Researcher: A glutamine on one of the target's strands, amid mostly nonpolar neighbours, hydrogen-bonds to the binder's backbone. The target is a DUF3617 domain-containing protein from Sphingomonas, and the binder is a 65-residue helical minibinder.

Target: MRRILLVAAAALPLGGCQSAAEKQAAETGEIHATDVDSAQVTRLMKAAREKTALKPGLWRLQIAIQSAELGDVSPDVRAAQDEAIRKQARDTTACRTEKELKPLDLEQLEKAAGTCRFARYELAGGRIDADITCKKEGAPATHIRAAGTSSPTGFDILLSQQNGLKGQPGYLAFKVQATGKRLGECAAAG

Starting binder: MSEEKKKLKKAYKILGTGIFFFAMEFPLDAETATDLYEDLLKIIGYEDIEEFVEEFKEFLEELFS

A model of the two together, with the target as the first chain:
Amino acid sequence: MRRILLVAAAALPLGGCQSAAEKQAAETGEIHATDVDSAQVTRLMKAAREKTALKPGLWRLQIAIQSAELGDVSPDVRAAQDEAIRKQARDTTACRTEKELKPLDLEQLEKAAGTCRFARYELAGGRIDADITCKKEGAPATHIRAAGTSSPTGFDILLSQQNGLKGQPGYLAFKVQATGKRLGECAAAG
Amino acid sequence: MSEEKKKLKKAYKILGTGIFFFAMEFPLDAETATDLYEDLLKIIGYEDIEEFVEEFKEFLEELFS
Repeated sequence: MRRILLVAAAALPLGGCQSAAEKQAAETGEIHATDVDSAQVTRLMKAAREKTALKPGLWRLQIAIQSAELGDVSPDVRAAQDEAIRKQARDTTACRTEKELKPLDLEQLEKAAGTCRFARYELAGGRIDADITCKKEGAPATHIRAAGTSSPTGFDILLSQQNGLKGQPGYLAFKVQATGKRLGECAAAG
Repeated sequence: MSEEKKKLKKAYKILGTGIFFFAMEFPLDAETATDLYEDLLKIIGYEDIEEFVEEFKEFLEELFS
């Protein structure tokens, strides 16, 4: 009984309620997390924001699908898919504000994908490596990997997604390369 | 909505999960993210996708508002 009271009293310590990992993220911008949920990653991303946030300004985005696979298809269908992939690259330039660049709550991902668990979320030395599995009742598990470089002025990320397992119903896989580069200030509005 | 259509709707939403994650982590504008989603659906050969593309766009626009 005395230990229960001490635990309750210890729940009042140290204003801020910030974990050691969150404090490291705030001080260094680095995240080194394994086997965590989306709420924990959201807290770490928010803590790291001052060091890692993308800068507002004029951004060039280059997006290209690298591969897409849906079950077994004939060689002719696969060749047509490969040709379409080679032709679909996109290159856009847009002004991005601080509000538009603010990281969103990753728990919103769970509304679409179900419960998510991060085997890894690493952000350090200008590199990011996120490895996520999400499960929604009645659907194949979704595995997402996002890895590459990331800084306040640029990123170069390979996004990989796999739904289900190859050879099973509902299997789907794709890879997208995404590159962003801050070009400078947006044009003055006057 | 038929059971087959309900299964397709769930599958199309799950397809968009990584694009949602990417848009949330490295904010894409809603138009670019929607175009990528549509390109993926077309490349894998899904048909009758217009409803799902519009629903995806509306979700992103609400999310970014």

Modeller: That glutamine is Q161, which faces the binder's first helix. All structures and binding changes here are computed, with no measurement to confirm them.

Researcher: What do T17F and G18M do in that helix? T17 touches target A113, T142 and I144, and G18's backbone bonds to Q161.

Modeller: Predicted affinity falls. F17 only grazes target L109, and M18 contacts Q161, but the backbone bonds from binder positions 14 and 18 disappear. The added bulk probably holds the helix off the strand.

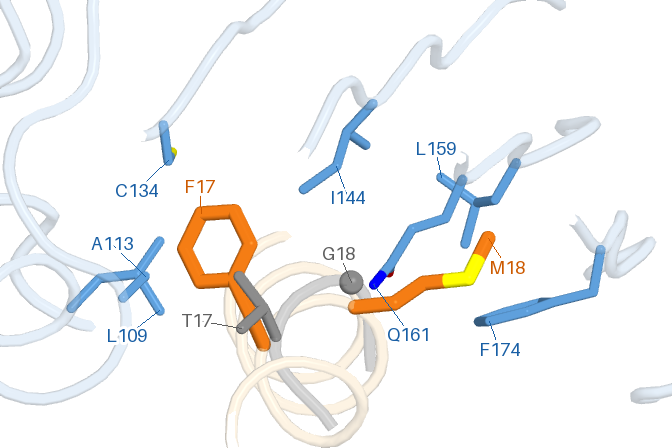
T17F and G18M near target L109, A113 and Q161, with old side chains gray, new ones orange and target residues blue. The close-ups each come from a single predicted structure, whose polar contacts are dashed; some don't hold up in repeat predictions, and the text doesn't count them.

Researcher: And L36A with I44V, in the second helix? L36 rests against target I63, I65 and V176, and I44 against L70.

Modeller: This mutant is predicted to bind more weakly. V44 keeps target L70 and adds A68, while A36 reaches only I63. Alanine may leave that hydrophobic patch underfilled.

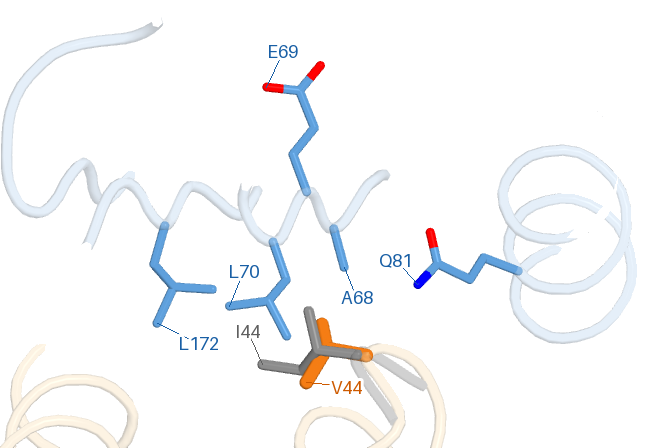
I44V beside target A68 and L70.

Researcher: What about L15E, F21Y, F26E and S65D? L15 touches target L172 and F174 and bonds to Q161. F21 sits among target L106, L109, F118, A130 and I132, F26 meets I128, F155 and I157, and the terminal S65 brushes K99.

Modeller: The modelled interface deteriorates sharply, and the binder cannot be placed reliably. Putting charges against nonpolar surfaces is a plausible cause, though no single mutation can be blamed.

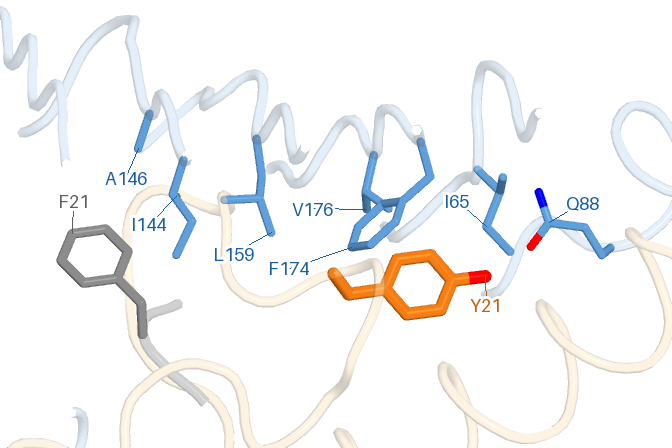
F21Y, laid onto the earlier design's pose, with target I144, L159 and F174.

Researcher: Binder D39 forms a salt bridge with target R90. How does D39Y fare?

Modeller: Predicted affinity falls, and the binding position becomes uncertain. Tyrosine has no negative charge to pair with the arginine, which may explain the loss.

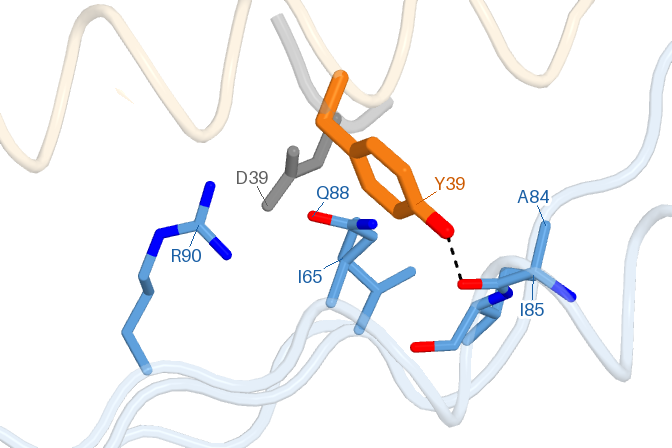
D39Y near target Q88 and R90.

Researcher: And L36D alone, replacing the leucine against target I63, I65 and V176?

Modeller: It is predicted to bind far more weakly, with no dependable placement. Burying a carboxylate among those hydrocarbon side chains would probably cost too much, even with target R90 nearby.

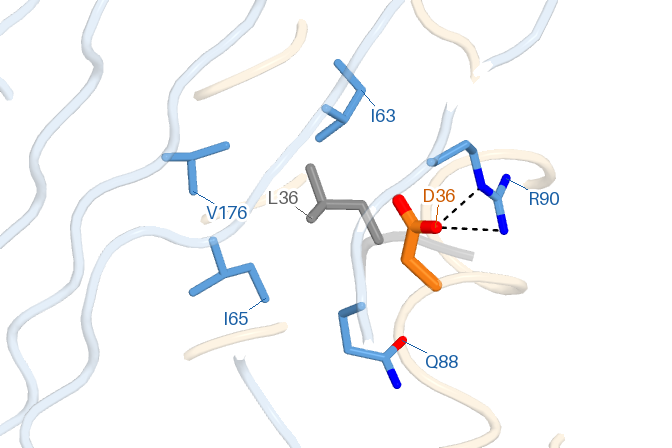
L36D with target I63, I65, R90 and V176.

Researcher: Suppose that leucine changes through L36F, together with D29E? D29, in the loop between the first and second helices, skims target R96.

Modeller: The modelled interface deteriorates. The arrangement is too uncertain to read contacts from, so crowding by the ring is only a guess.

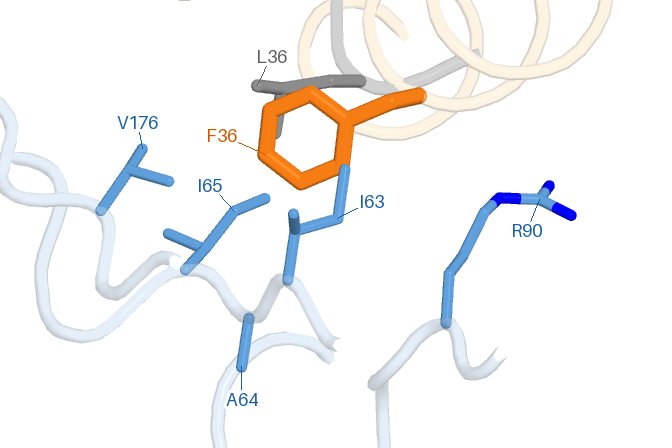
L36F among target I63, I65 and V176.

Researcher: What happens with F21R, M24I, F26H and I44M? F21 and F26 occupy their nonpolar patches, M24 meets target L104, L106, Q108 and L109, and I44 meets L70.

Modeller: Predicted affinity drops. M44 gains target A68 and F174, but R21 loses L106 and A130, I24 loses Q108 and L109, and H26 loses I128. Thinner hydrophobic packing along the first helix likely outweighs the gain.

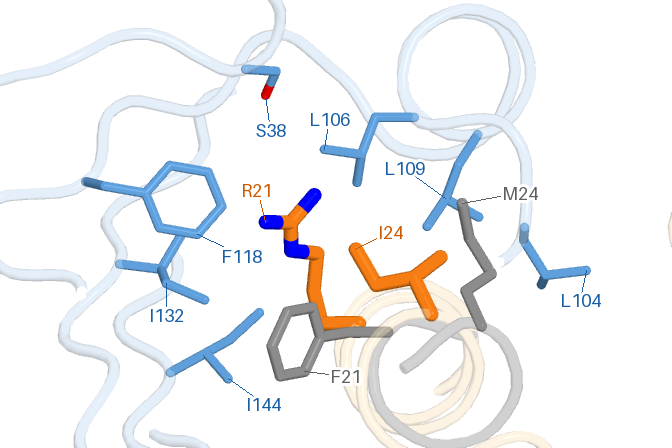
F21R and M24I near target L104, L106, L109 and F118.

Researcher: How about F20K with L36F? F20 lies against target L109 and A112, and L36 against I63, I65 and V176.

Modeller: The mutant is predicted to bind more weakly. K20 retains only target L109. F36 keeps leucine's partners and adds Q88, yet binder I43 loses target I65, and the third helix loses L104 and Q108. Either mutation could be responsible, perhaps by shifting the helices.

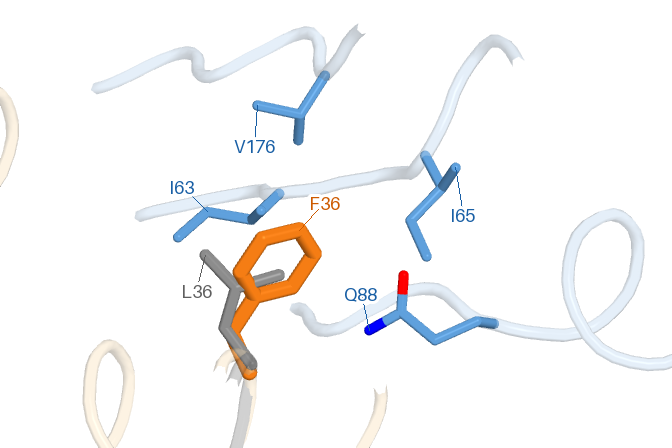
L36F with target I63, I65, Q88 and V176.

Researcher: What of L15A alone? The leucine touches target L172 and F174, and its backbone bonds to Q161.

Modeller: Predicted affinity rises greatly, making this the best design so far. A15 makes only light contact with those residues and N163. Elsewhere, binder L28 gains target L61 and binder F59 gains K111, while binder L40 loses I65. Leucine may have been too bulky for the helix to seat well, though the contacts alone don't explain so large a gain.

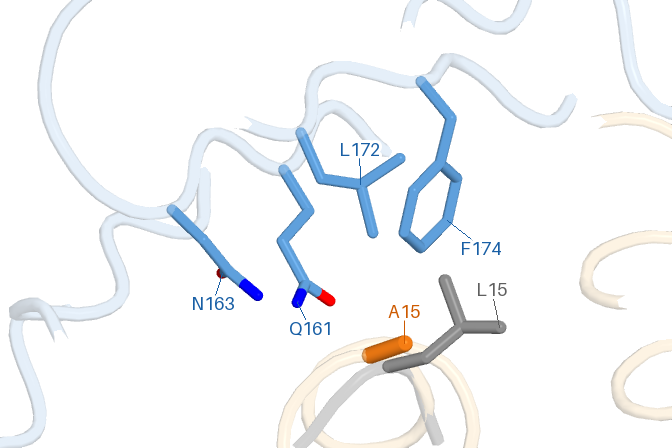
L15A facing target Q161, N163, L172 and F174.

Researcher: With A15 retained, what do T17Y, I19V, F22G and L63W do? T17 contacts target A113, T142 and I144, and I19 contacts F174. F22 covers target F155, I157, L159 and A178, while binder L63, in the third helix, touches Q108.

Modeller: The modelled interface deteriorates severely. Y17 trades target T142 and I144 for A112, V19 and G22 hardly reach the target, and W63 keeps Q108. Removing the ring at 22 probably leaves a cavity, and a ring at 17 again seems a poor fit, but neither effect is isolated.

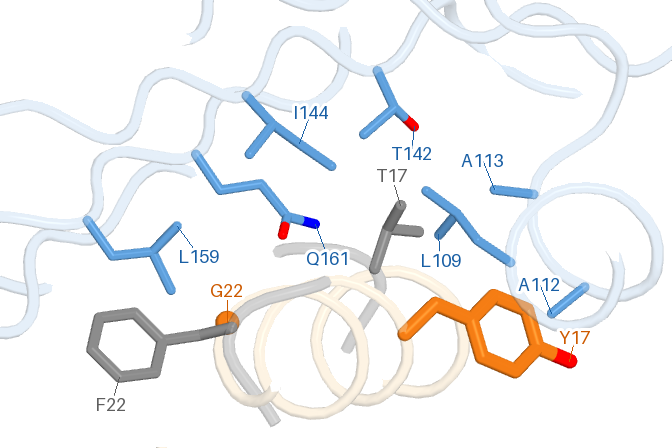
T17Y and F22G near target A112, A113, I144 and L159.

Researcher: And L28F, L36Y, Y46W and L63M? Binder L28 touches target L61, L36 has its usual patch, Y46 meets target L70, and L63 meets Q108.

Modeller: Predicted affinity falls steeply. F28 shifts to target I63 and A178, Y36 keeps its partners, M63 adds L104, and W46 has no lasting contact. Binder I14 and T17 also lose contacts, suggesting that the larger side chains together displace the first helix.

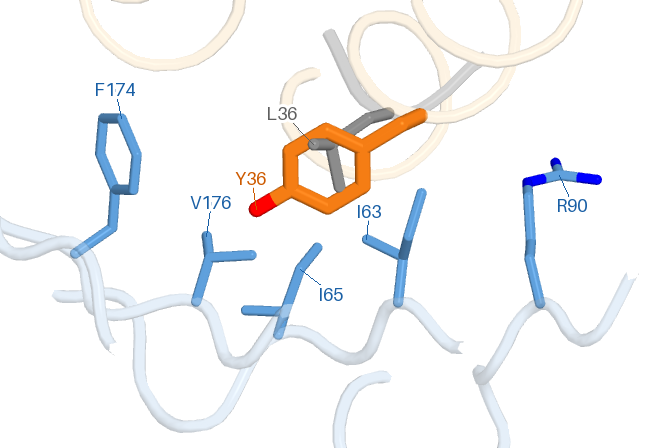
L36Y beside target I63, I65 and V176.

Researcher: What does L63I do by itself, where the binder's leucine touches target Q108?

Modeller: Predicted affinity is essentially unchanged, so the mutation is not kept here. Isoleucine also contacts Q108, and the difference in branching apparently matters little.

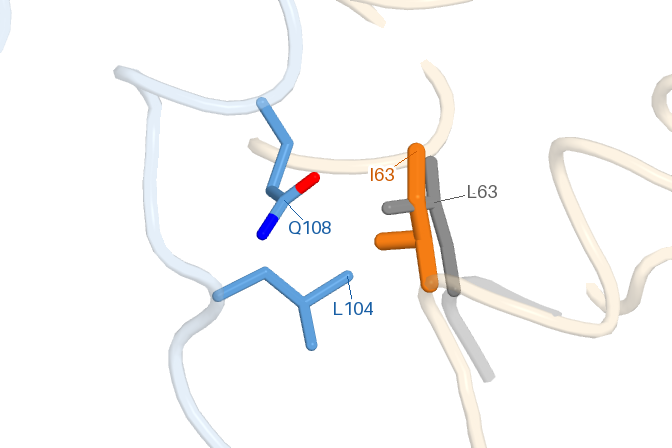
L63I near target L104 and Q108.

Researcher: How do A11S and I14L fare in the first helix? A11 has no consistent partner. I14 touches target A139 and N163, and its backbone bonds to Q161.

Modeller: The modelled interface improves, and both carry forward. S11 hydrogen-bonds to target N163 and the backbone of G170, while L14 turns to A113 and keeps the Q161 bond. Binder E4 and K7 now reach target P169, and K10 reaches A139. The small hydroxyl plausibly anchors the helix beside these loops, although L14 may share the credit.

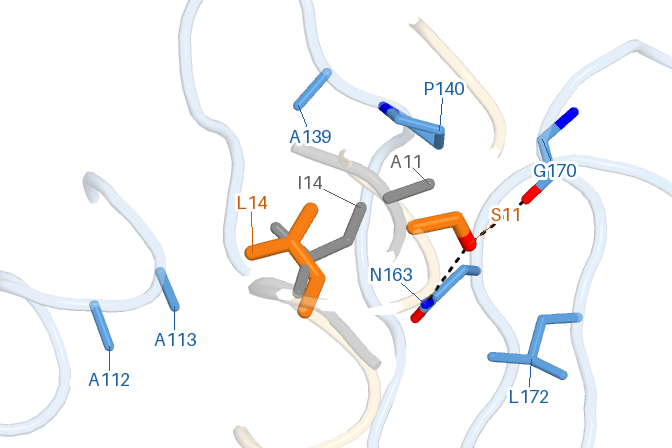
A11S and I14L with target A113, N163 and G170.

Researcher: From there, what about K7L, P27G, D29P and L63I? K7 touches target P169. P27 meets target L54 and L101 and bonds through its backbone to R96, which D29 skims. L63 meets Q108.

Modeller: This mutant is predicted to bind more tightly and becomes the best design so far. L7 spans target P140 and P169, nonpolar rings that should suit leucine. G27 gives up proline's packing but keeps the R96 bond, P29 leans on R96, and binder I63 keeps Q108. L63I made no difference alone, so the gain probably lies among the other mutations.

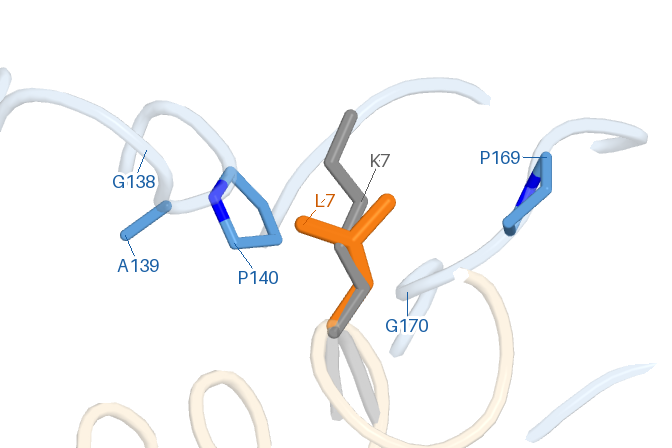
K7L beside target P140 and P169.

Researcher: And E4L, L7W, F21I and L28V? E4 touches target P169, L7 touches both prolines, F21 fills its pocket around target F118, and L28 meets target I63.

Modeller: Predicted affinity stays about level, and none is adopted. L4 keeps target P169, W7 adds G138, A139 and a bond to P169's backbone, and V28 adds L61. I21 keeps only L109 of its old partners and picks up I144 and L159. Gains and losses may cancel.

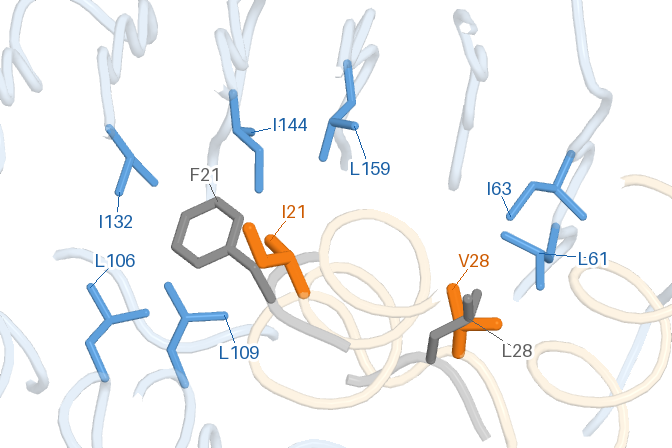
F21I and L28V with target L61, I63, L109 and I144.

Researcher: Which design is best overall?

Modeller: The one carrying K7L, A11S, I14L, L15A, P27G, D29P and L63I. It is predicted to bind far more tightly than the start, with a confidently modelled interface.

Final binder: MSEEKKLLKKSYKLAGTGIFFFAMEFGLPAETATDLYEDLLKIIGYEDIEEFVEEFKEFLEEIFS

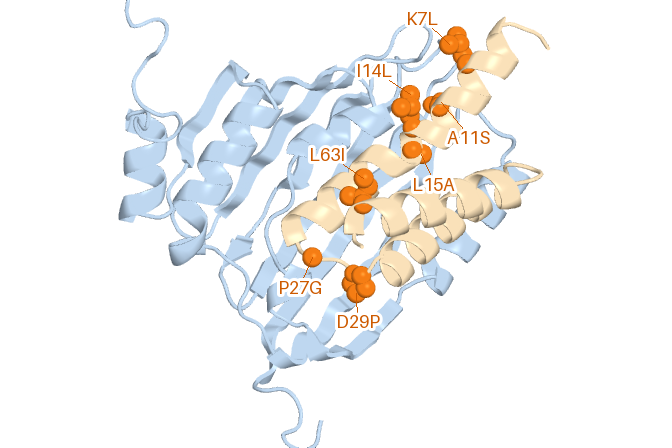
The final complex, with the target pale blue, the binder pale orange and side chains that differ from the start as orange spheres.

Researcher: So what does this target want from a binder?

Modeller: The predictions favor small residues where the first helix passes target Q161, most clearly alanine at binder position 15. The best design also keeps T17 and G18, with backbone bonds to Q161 from positions 14 and 18. Among mutations made in groups, the predictions favor serine at 11 for target N163 and G170, and leucine at 7 for the target's prolines.

Hydrophobic binder residues F20, F21, F22, M24 and F26 carry much of the packing, although isoleucine at 21 is tolerated alongside other changes. The second helix does best with leucine at 36 and aspartate at 39, opposite target R90. The predictions argue against charge on the nonpolar patches and against losing that salt bridge. Less certainly, since those mutations never come alone, they disfavor stripping the ring from 22 or adding bulk at 17, 18 and 36.